# Exploring a nanobody interface with a winged helix-turn-helix protein

The starting design is a nanobody that lays its three binding loops across helices and loops of the target, a winged helix-turn-helix domain-containing protein from Bacteroidota. All structures here are computed, so read every effect on binding as a prediction rather than a measurement.

Target: MREFIARVRVIFRRNEEKARYSSPQSAQIIIAGLEIDVDKRKVMLRGERIELSPREFELIVLLASNPCRSYSRKQLLSLVWGYDFEGYEHTVNTRINRLRGKIETDVSSPTFILTTWGIGYRFNEEL

Starting nanobody: EVQLVESGGGLVQAGGSLRLSCVASGIILGIHVLAWYRQPPGNERDWVATIFFQNKQYADSVKGRFTVSRDNAKNTLYLQMNSLEPEDTATYYCWDENEKIWGQGTLVTVSS

Computed backbone of the complex, before any changes:
């Protein structure tokens, strides 16, 4: 049984009746009041628009699109910042903290973006 | 059903070019971490390139010669391979990191 209901929902923007094999023009991630429209780079949380920096947006999309996976700081640097060298892991922590400040009701008890101690960060798979 | 189907492989002379395609069905590639791997004859599968949004990474052996890209409207991942060398001979696979699936592969043979 799929327990994670925040599946990416396909939204066809043109010729929906003719979009048999066409790729979606945009993707949405919807979970626990968080709504992410990837094409419009728009994030809503319980009806309120949340403004994210480009890095924060890509970070939440990465995490939320694969909630069963913990990402190390090195992996996040590589995937989101394009860095393939060490020494900049603190950048990830700083950005995660800023992202949490924008989407978590209580940053000391996060519910969307969880820490996997000893490894890195993950999106909560149990929302 | 989620599937990845590669195409565009073939026989090419050294110095030539090929463009590989990986068409996805059942998923939205535009928000996934996607990669190309290759398996030379008799060897292990080696990483070639990764793409996430506008962020691209390449193995040192292909930097400057290969370009990964995607077309979200066609749900297709591409690998443009230029200045091909005999050492590039391999079966090329696309990989979706989010779904943990491989395509079936497409053979590229580079002759001297």
């Amino acid at each position: 049984m799929r327990e994670f209901i925040a599946r990416v929902r396909v939204i066809f923007r043109r010729n929906e009746e003719k979009a048999r094999y066409s790729s979606p023009q945009s993707a949405q991630i919807i979970i626990a009041g968080l709504e992410i429209d990837v094409d419009k780079r728009k994030v809503m949380l319980r009806g309120e628009r949340i403004e994210l920096s480009p890095r924060e947006f890509e970070l939440i999309v990465l995490l939320a699109s694969n909630p069963c996976r913990s990402y190390s700081r090195k992996q996040l640097l590589s995937l989101v910042w394009g860095y393939d060298f060490e020494g900049y892991e603190h950048t990830v922590n700083t950005r995660i903290n800023r992202l949490r400040g924008k989407i978590e009701t209580d940053v000391s008890s996060p519910t969307f973006i969880l820490t996997t101690w000893g490894i890195g960060y993950r999106f909560n798979e149990e929302l | 059903e989620v599937q990845l189907v590669e195409s565009g492989g073939g026989l090419v002379q050294a110095g030539g070019s090929l463009r590989l395609s990986c068409v996805a069905s059942g998923i939205i590639l535009g928000i996934h971490v996607l990669a190309w791997y290759r398996q030379p004859p008799g060897n292990e599968r080696d990483w070639v390139a990764t793409i996430f949004f506008q962020n691209k990474q390449y193995a040192d052996s292909v930097k400057g010669r290969f370009t990964v890209s995607r077309d979200n409207a066609k749900n297709t991942l591409y690998l443009q391979m230029n200045s091909l060398e005999p050492e590039d001979t391999a079966t090329y696979y696309c990989w979706d990191e989010n779904e943990k699936i491989w395509g079936q592969g497409t053979l590229v043979t580079v002759s001297s």

Numbering runs sequentially along each chain, without an antibody scheme. In CDR1, Ile28 rests on target Val10 and Ala27, Ile31 on target Val38 and Val61, and Val33 on target Leu79. In CDR2, Phe52 lies against target Glu58 and Leu62, and Phe53 against target Val38, Glu58 and Val61. Asn55 hydrogen-bonds to target Glu58 and the backbone of target Leu79 and Val80, and Gln57 to target Ser78. In CDR3, Glu97 forms a salt bridge with target Arg69, the like-charged Lys100 sits nearby, and Asn98 meets target Ser65 and Asn66.

All mutations are in the nanobody. Each mutant is built on and compared with the best design so far, the incumbent.

## 1. Ile101Val

Ile101Val leaves predicted binding about the same. Neither side chain keeps steady contact with the target from this CDR3 position, so losing a methyl group probably matters little. The starting design remains the incumbent.

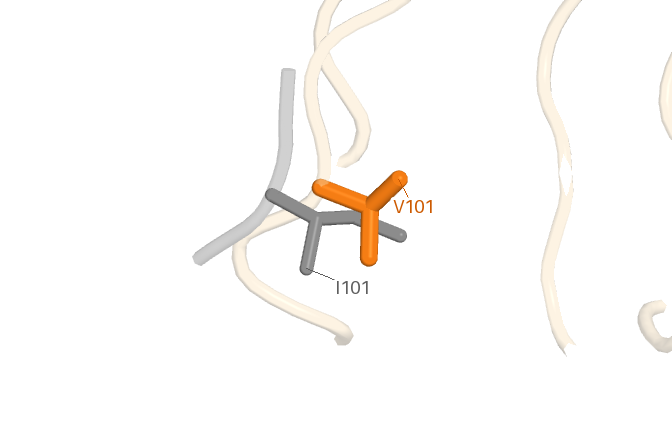
Ile101Val has no target residue near enough to draw; close-ups show the old side chain in gray, the new in orange and target residues in blue. In every panel, a dashed line is a polar contact in that particular model; only those that persist from model to model count as bonds in the text.

## 2. Glu97Asp

With Glu97Asp, computed binding holds level. The shorter acid keeps the salt bridge to target Arg69 but no longer packs against it, and in the shifted pose Gln57 loses its packing on target Ser78. Charge may matter more than length here. Glu97 stays.

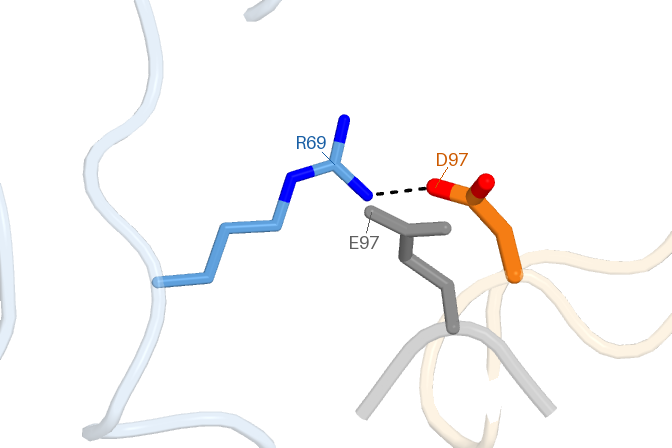
Glu97Asp beside target Arg69.

## 3. Phe53His + Asn98His

Phe53His + Asn98His is predicted to impair binding severely, and no reliable pose emerges. Histidine is more polar than Phe53, which covered target Val38 and Val61, and bulkier than Asn98, which hydrogen-bonded to target Ser65. Either could be responsible, and both are dropped.

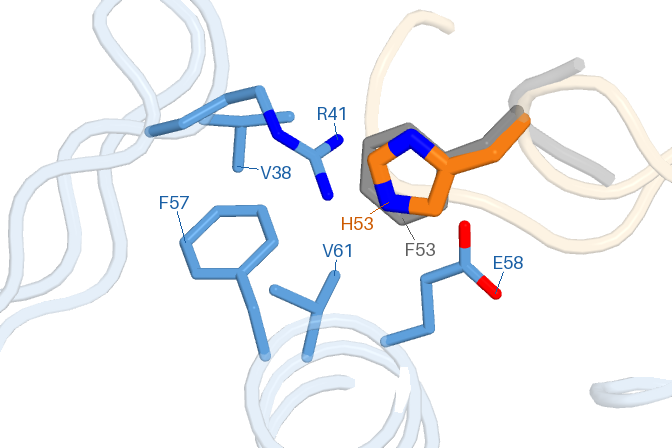
Phe53His with target Val38, Arg41, Phe57, Glu58 and Val61.

## 4. Ile31Leu

The predicted effect of Ile31Leu is neutral. As the pose shifts, this CDR1 residue keeps target Val38, trades target Val61 for Ala27 and Ile29, and gains a backbone hydrogen bond to target Ser65. The exchanges appear to balance, and the incumbent stands.

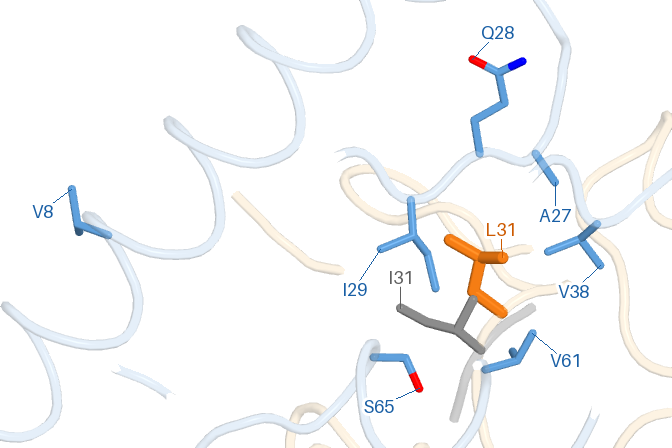
Ile31Leu among target Ala27, Ile29, Val38, Val61 and Ser65.

## 5. Phe52Trp

Phe52Trp sends computed binding sharply down, leaving the placement of the nanobody uncertain. Phe52 fits against the helical target residues Glu58 and Leu62, where the larger indole ring may simply lack room. Phenylalanine is retained.

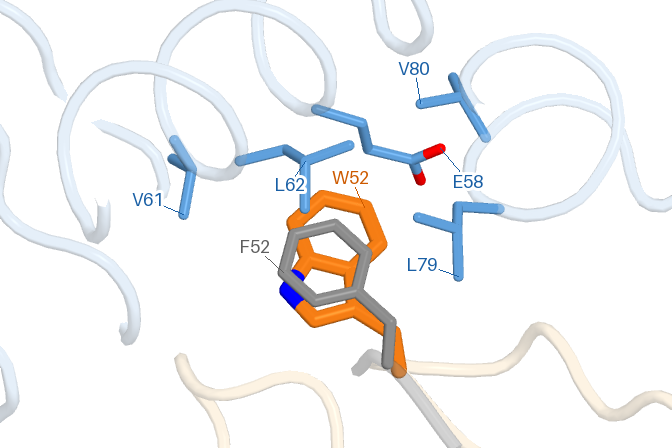
Phe52Trp with target Glu58, Val61, Leu62, Leu79 and Val80.

## 6. Thr50Leu

Under Thr50Leu, the modelled interaction is essentially unchanged. Threonine only grazes target Leu79 from CDR2, whereas leucine packs against it. However, the pose moves and Gln57 stops packing on target Ser78, perhaps cancelling the benefit. The mutation is not kept.

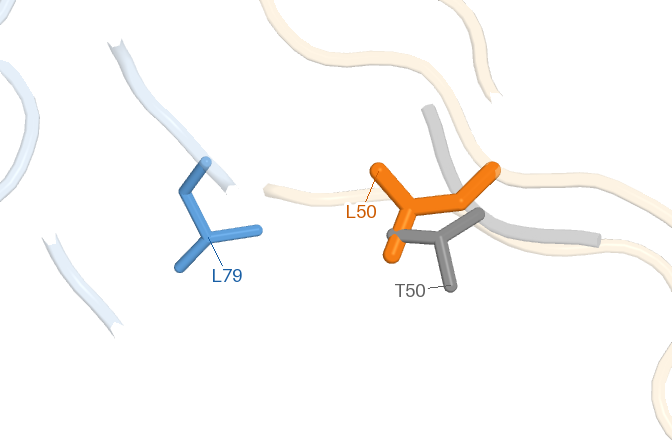
Thr50Leu next to target Leu79.

## 7. Ile28Gly + Phe52Met

For Ile28Gly + Phe52Met, the predicted effect is strongly negative, with no trustworthy complex to inspect. Glycine removes the side chain that lay on target Val10 and Ala27, while methionine replaces a rigid ring with a flexible chain. Their shares of the loss cannot be separated, and neither is adopted.

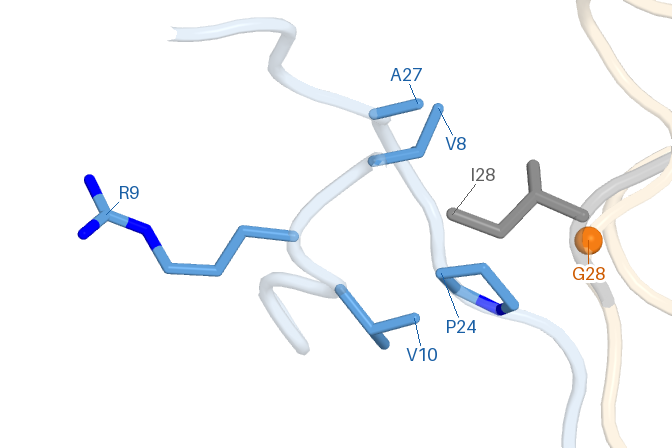
Ile28Gly, overlaid on the earlier design's pose, near target Val10, Pro24 and Ala27.

## 8. Phe53Leu

Phe53Leu is predicted to improve binding. Leucine keeps target Glu58 and Val61 but gives up target Val38. Meanwhile Phe52 gains packing on target Val61, and the Ile31 backbone hydrogen-bonds to target Ser65. A smaller hydrophobic side chain may let its neighbours settle closer. This mutant becomes the incumbent.

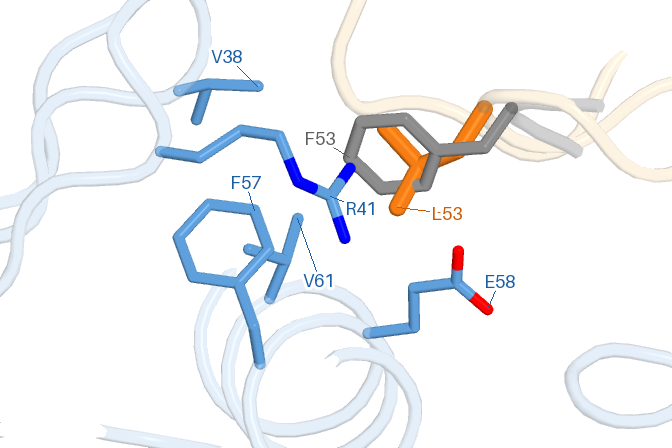
Phe53Leu with target Val38, Arg41, Phe57, Glu58 and Val61.

## 9. Thr50Asn + Glu97Ser

Computed binding goes down with Thr50Asn + Glu97Ser. Asparagine, like threonine, only brushes target Leu79. Serine reduces the salt bridge with target Arg69 to a hydrogen bond, and Ile31 loses its backbone bond to target Ser65. The missing charge is a plausible cause, though not isolated. Both mutations are set aside.

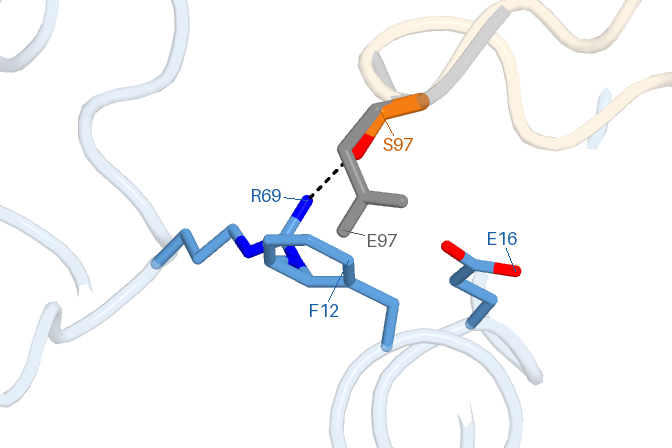
Glu97Ser, with the old binder overlaid on the new pose, near target Phe12, Glu16 and Arg69.

## 10. Glu97Leu + Asn98Phe

Glu97Leu + Asn98Phe makes the modelled interaction weaker. Leu97 touches target Arg69 but cannot pair with its charge. Phe98 spreads over target Leu62, Ser65 and Asn66, giving up the hydrogen bond to Ser65. Backbone-mediated bonds from Ile31 to target Ser65 and from Gln57 to target Ser78 also disappear. Extra nonpolar contact seems a poor exchange, and the incumbent holds.

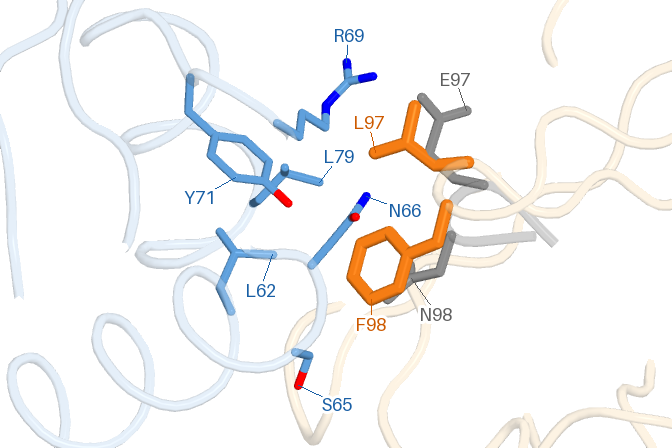
Glu97Leu + Asn98Phe with target Leu62, Ser65, Asn66, Arg69, Tyr71 and Leu79.

## 11. Ile28Phe + Asn98Leu

After Ile28Phe + Asn98Leu, computed binding falls a long way. Phe28 keeps target Phe12 and Ala27 but leaves Val10 for Gln25 and Ser26. Leu98 still touches target Asn66, yet both it and Ile31 lack the former hydrogen bonds to target Ser65. Those losses may contribute, without clearly explaining so large a drop. Neither mutation is kept.

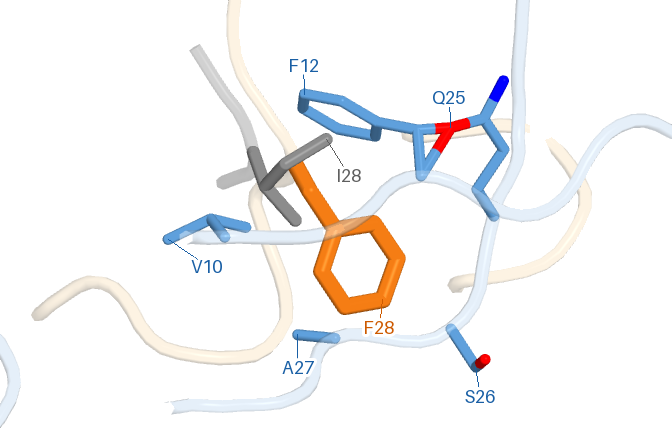
Ile28Phe with target Val10, Phe12, Gln25, Ser26 and Ala27.

## 12. Leu53Ile

The predicted effect of Leu53Ile is negative. Isoleucine adds target Val38 and Phe57 to its contacts, and new ones appear elsewhere, including a hydrogen bond from Asn72 to target Asp39. But Gln57 loses its bond to the target Ser78 side chain, Ile28 leaves target Val10, and Glu97 stops packing on target Arg69. Branching nearer the backbone may seat the loop differently. Leu53 stays.

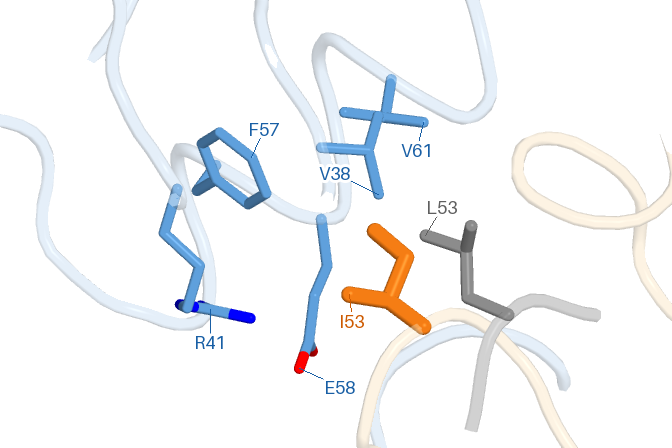
Leu53Ile with target Val38, Arg41, Phe57, Glu58 and Val61.

## 13. Ile28Leu + Gln57Asn

Ile28Leu + Gln57Asn has little predicted effect. In a shifted pose, Leu28 keeps target Phe12 and swaps Val10 and Ala27 for Pro24. Asn57 holds the backbone of target Ser78, loses its side chain and touches target Gly82. Ile31's bond to target Ser65 also goes. These conservative changes seem tolerated together, but the incumbent remains.

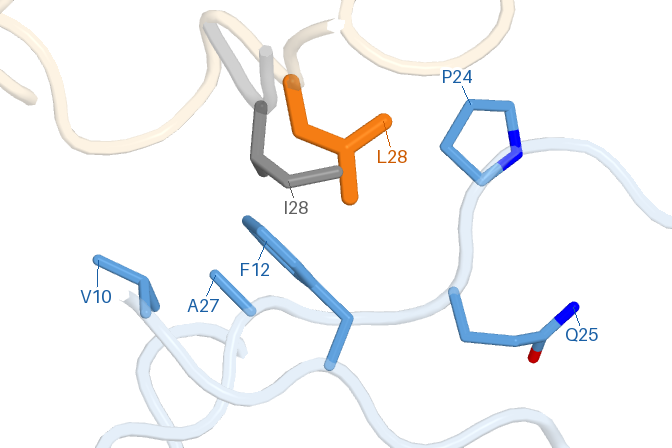
Ile28Leu with target Val10, Phe12, Pro24, Gln25 and Ala27.

## 14. Leu53Thr + Glu97Tyr

The modelled interaction gets much weaker with Leu53Thr + Glu97Tyr, and its geometry cannot be trusted. Threonine offers less hydrophobic surface to target Val61, and tyrosine removes the charge facing target Arg69. Either or both could matter, and the pair is discarded.

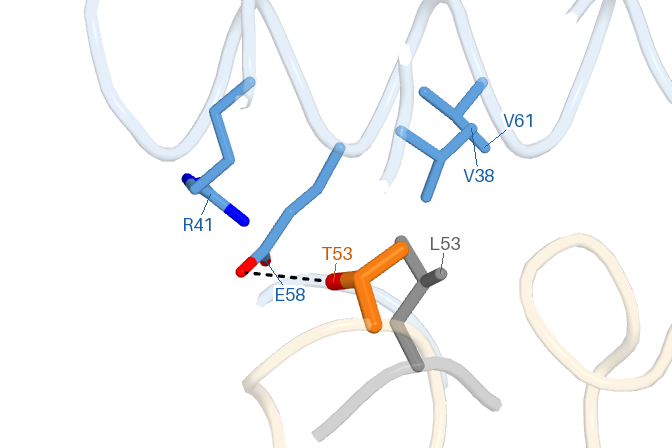
Leu53Thr with target Val38, Arg41, Glu58 and Val61.

## 15. Ile27Leu + Glu97Arg

Ile27Leu + Glu97Arg has a large negative predicted effect and yields no convincing pose. Ile27, in CDR1, had no stable target contact. Arg97 would add positive charge beside target Arg69, with the nanobody's Lys100 already close, so repulsion is the likelier, if unproven, explanation. The incumbent is unchanged.

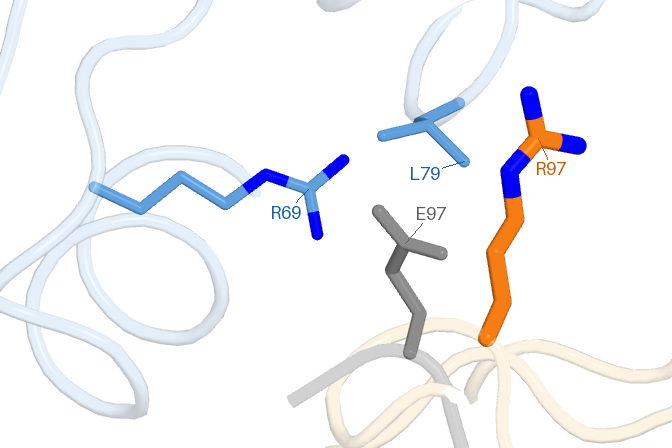
Glu97Arg near target Arg69 and Leu79.

## 16. Gly30Arg + Ile31Thr

Computed binding goes up with Gly30Arg + Ile31Thr. Where glycine made no lasting contact, Arg30 forms a salt bridge with target Asp39. Thr31 packs on target Val38 and Val61 and offers its hydroxyl to target Ser65, while Asn98 loses its own bond to that serine. Both new side chains suit their surroundings, so neither gets sole credit. Both are carried forward.

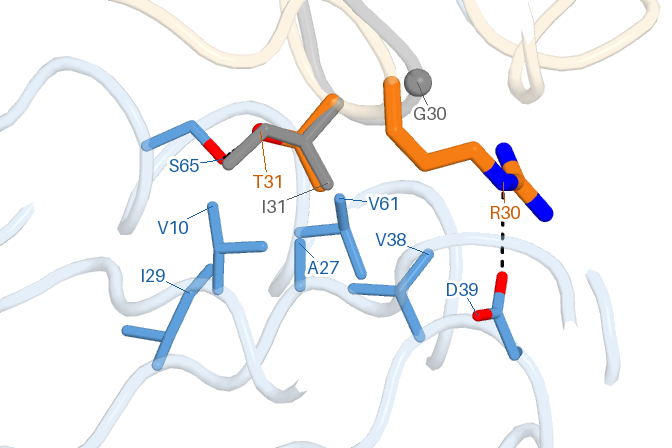
Gly30Arg + Ile31Thr with target Val38, Asp39, Val61 and Ser65.

## 17. Thr31Leu + His32Asn

Thr31Leu + His32Asn is predicted to impair binding. Leu31 keeps target Val38 and gains Ala27, but loses target Val61 and the hydrogen bond to target Ser65. Asn98 also leaves target Asn66. Leucine matched isoleucine earlier, so threonine may suit this spot better than either. Position 32 makes no steady contact before or after, though it could influence the loop's shape. The incumbent stays.

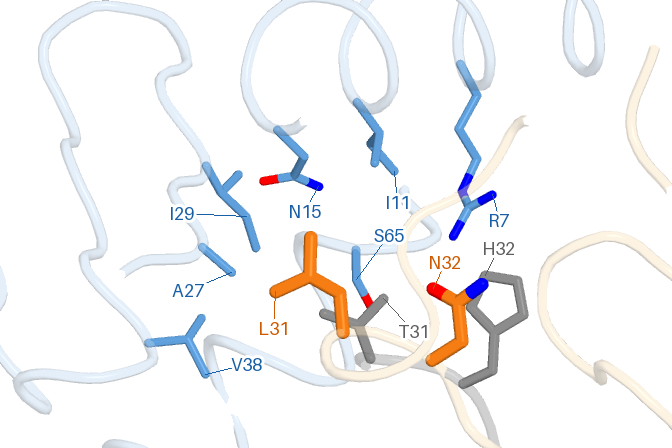
Thr31Leu + His32Asn with target residues including Ala27, Ile29, Val38 and Ser65.

## 18. Phe52Gly

With Phe52Gly, the modelled interaction gets far weaker and no dependable pose is found. The incumbent's ring spans target Glu58, Val61, Leu62 and Leu79, and removing it probably leaves a cavity. Together with the tryptophan result, this suggests a site closely matched to phenylalanine, which is kept.

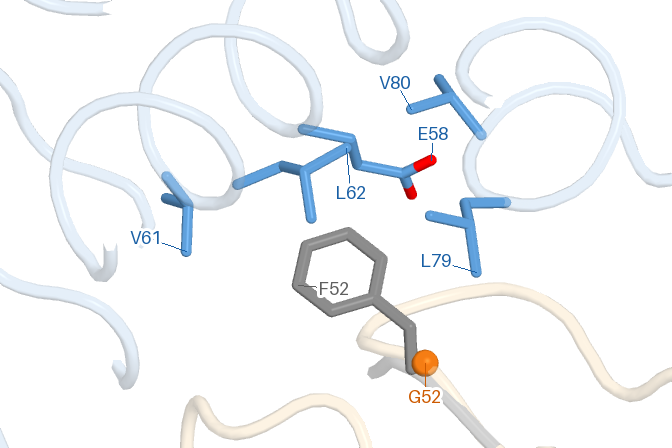
Phe52Gly, overlaid on the earlier design's pose, with target Glu58, Val61, Leu62, Leu79 and Val80.

## 19. Arg30Leu + Leu34Thr

For Arg30Leu + Leu34Thr, the predicted effect is positive. Leu30 replaces the salt bridge with packing on target Val38 and Asp39. The pose shifts, and Thr31 leaves target Val61 and now bonds to target Ser65 through its backbone instead of its side chain. Position 34 has no steady target contact in either form, but could act indirectly. The salt bridge appears dispensable, and this mutant becomes the incumbent.

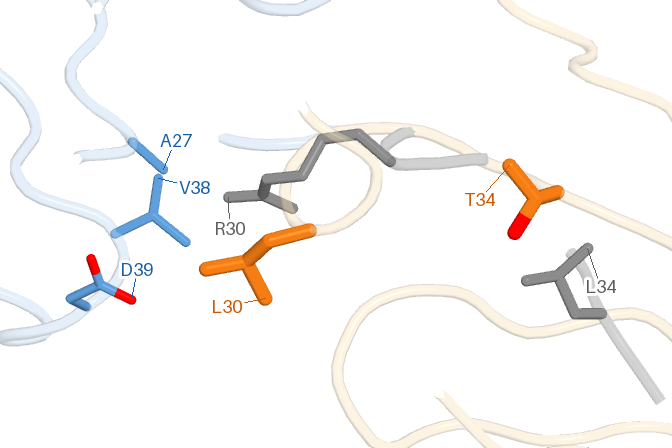
Arg30Leu + Leu34Thr with target Ala27, Val38 and Asp39.

## The best design

The best design overall carries Gly30Leu + Ile31Thr + Leu34Thr + Phe53Leu. Its predicted binding is far better than that of the start, and its interface is modelled with confidence.

Final nanobody: EVQLVESGGGLVQAGGSLRLSCVASGIILLTHVTAWYRQPPGNERDWVATIFLQNKQYADSVKGRFTVSRDNAKNTLYLQMNSLEPEDTATYYCWDENEKIWGQGTLVTVSS

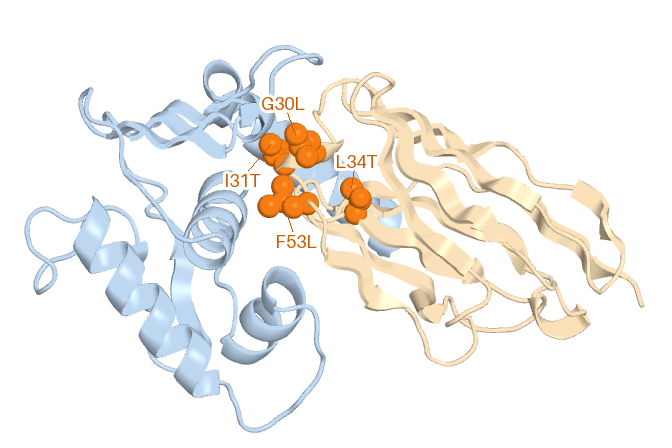
The final complex, with the target in pale blue, the nanobody in pale orange and side chains that differ from the start as orange spheres.

## What this target wants

The predictions favor a closely fitted hydrophobic centre in CDR2: phenylalanine at 52 against target Glu58, Val61 and Leu62, and leucine at 53, which does better than phenylalanine or isoleucine. Beside them, Asn55 and Gln57 supply hydrogen bonds to target Glu58 and the stretch from Ser78 to Val80, and Val33 covers target Leu79. Positions 33 and 55 were never varied.

In CDR1, they favor a side chain at 30 that reaches target Val38 or Asp39, with threonine at 31 near target Ser65. Leu30 with Thr34 does best, although these gains all came in pairs. Position 28 accommodates isoleucine or leucine.

In CDR3, they favor an acid at 97, glutamate or aspartate, facing target Arg69. Every mutant that removed this charge or replaced Asn98 lowered computed binding, though each carried a second mutation.

The predictions argue against enlarging or removing the ring at 52 and, less conclusively, against polar residues at 53, positive charge at 97 and bulky residues at 98. Extra contacts alone are a poor guide, since several mutants add packing while losing hydrogen bonds and bring no predicted gain.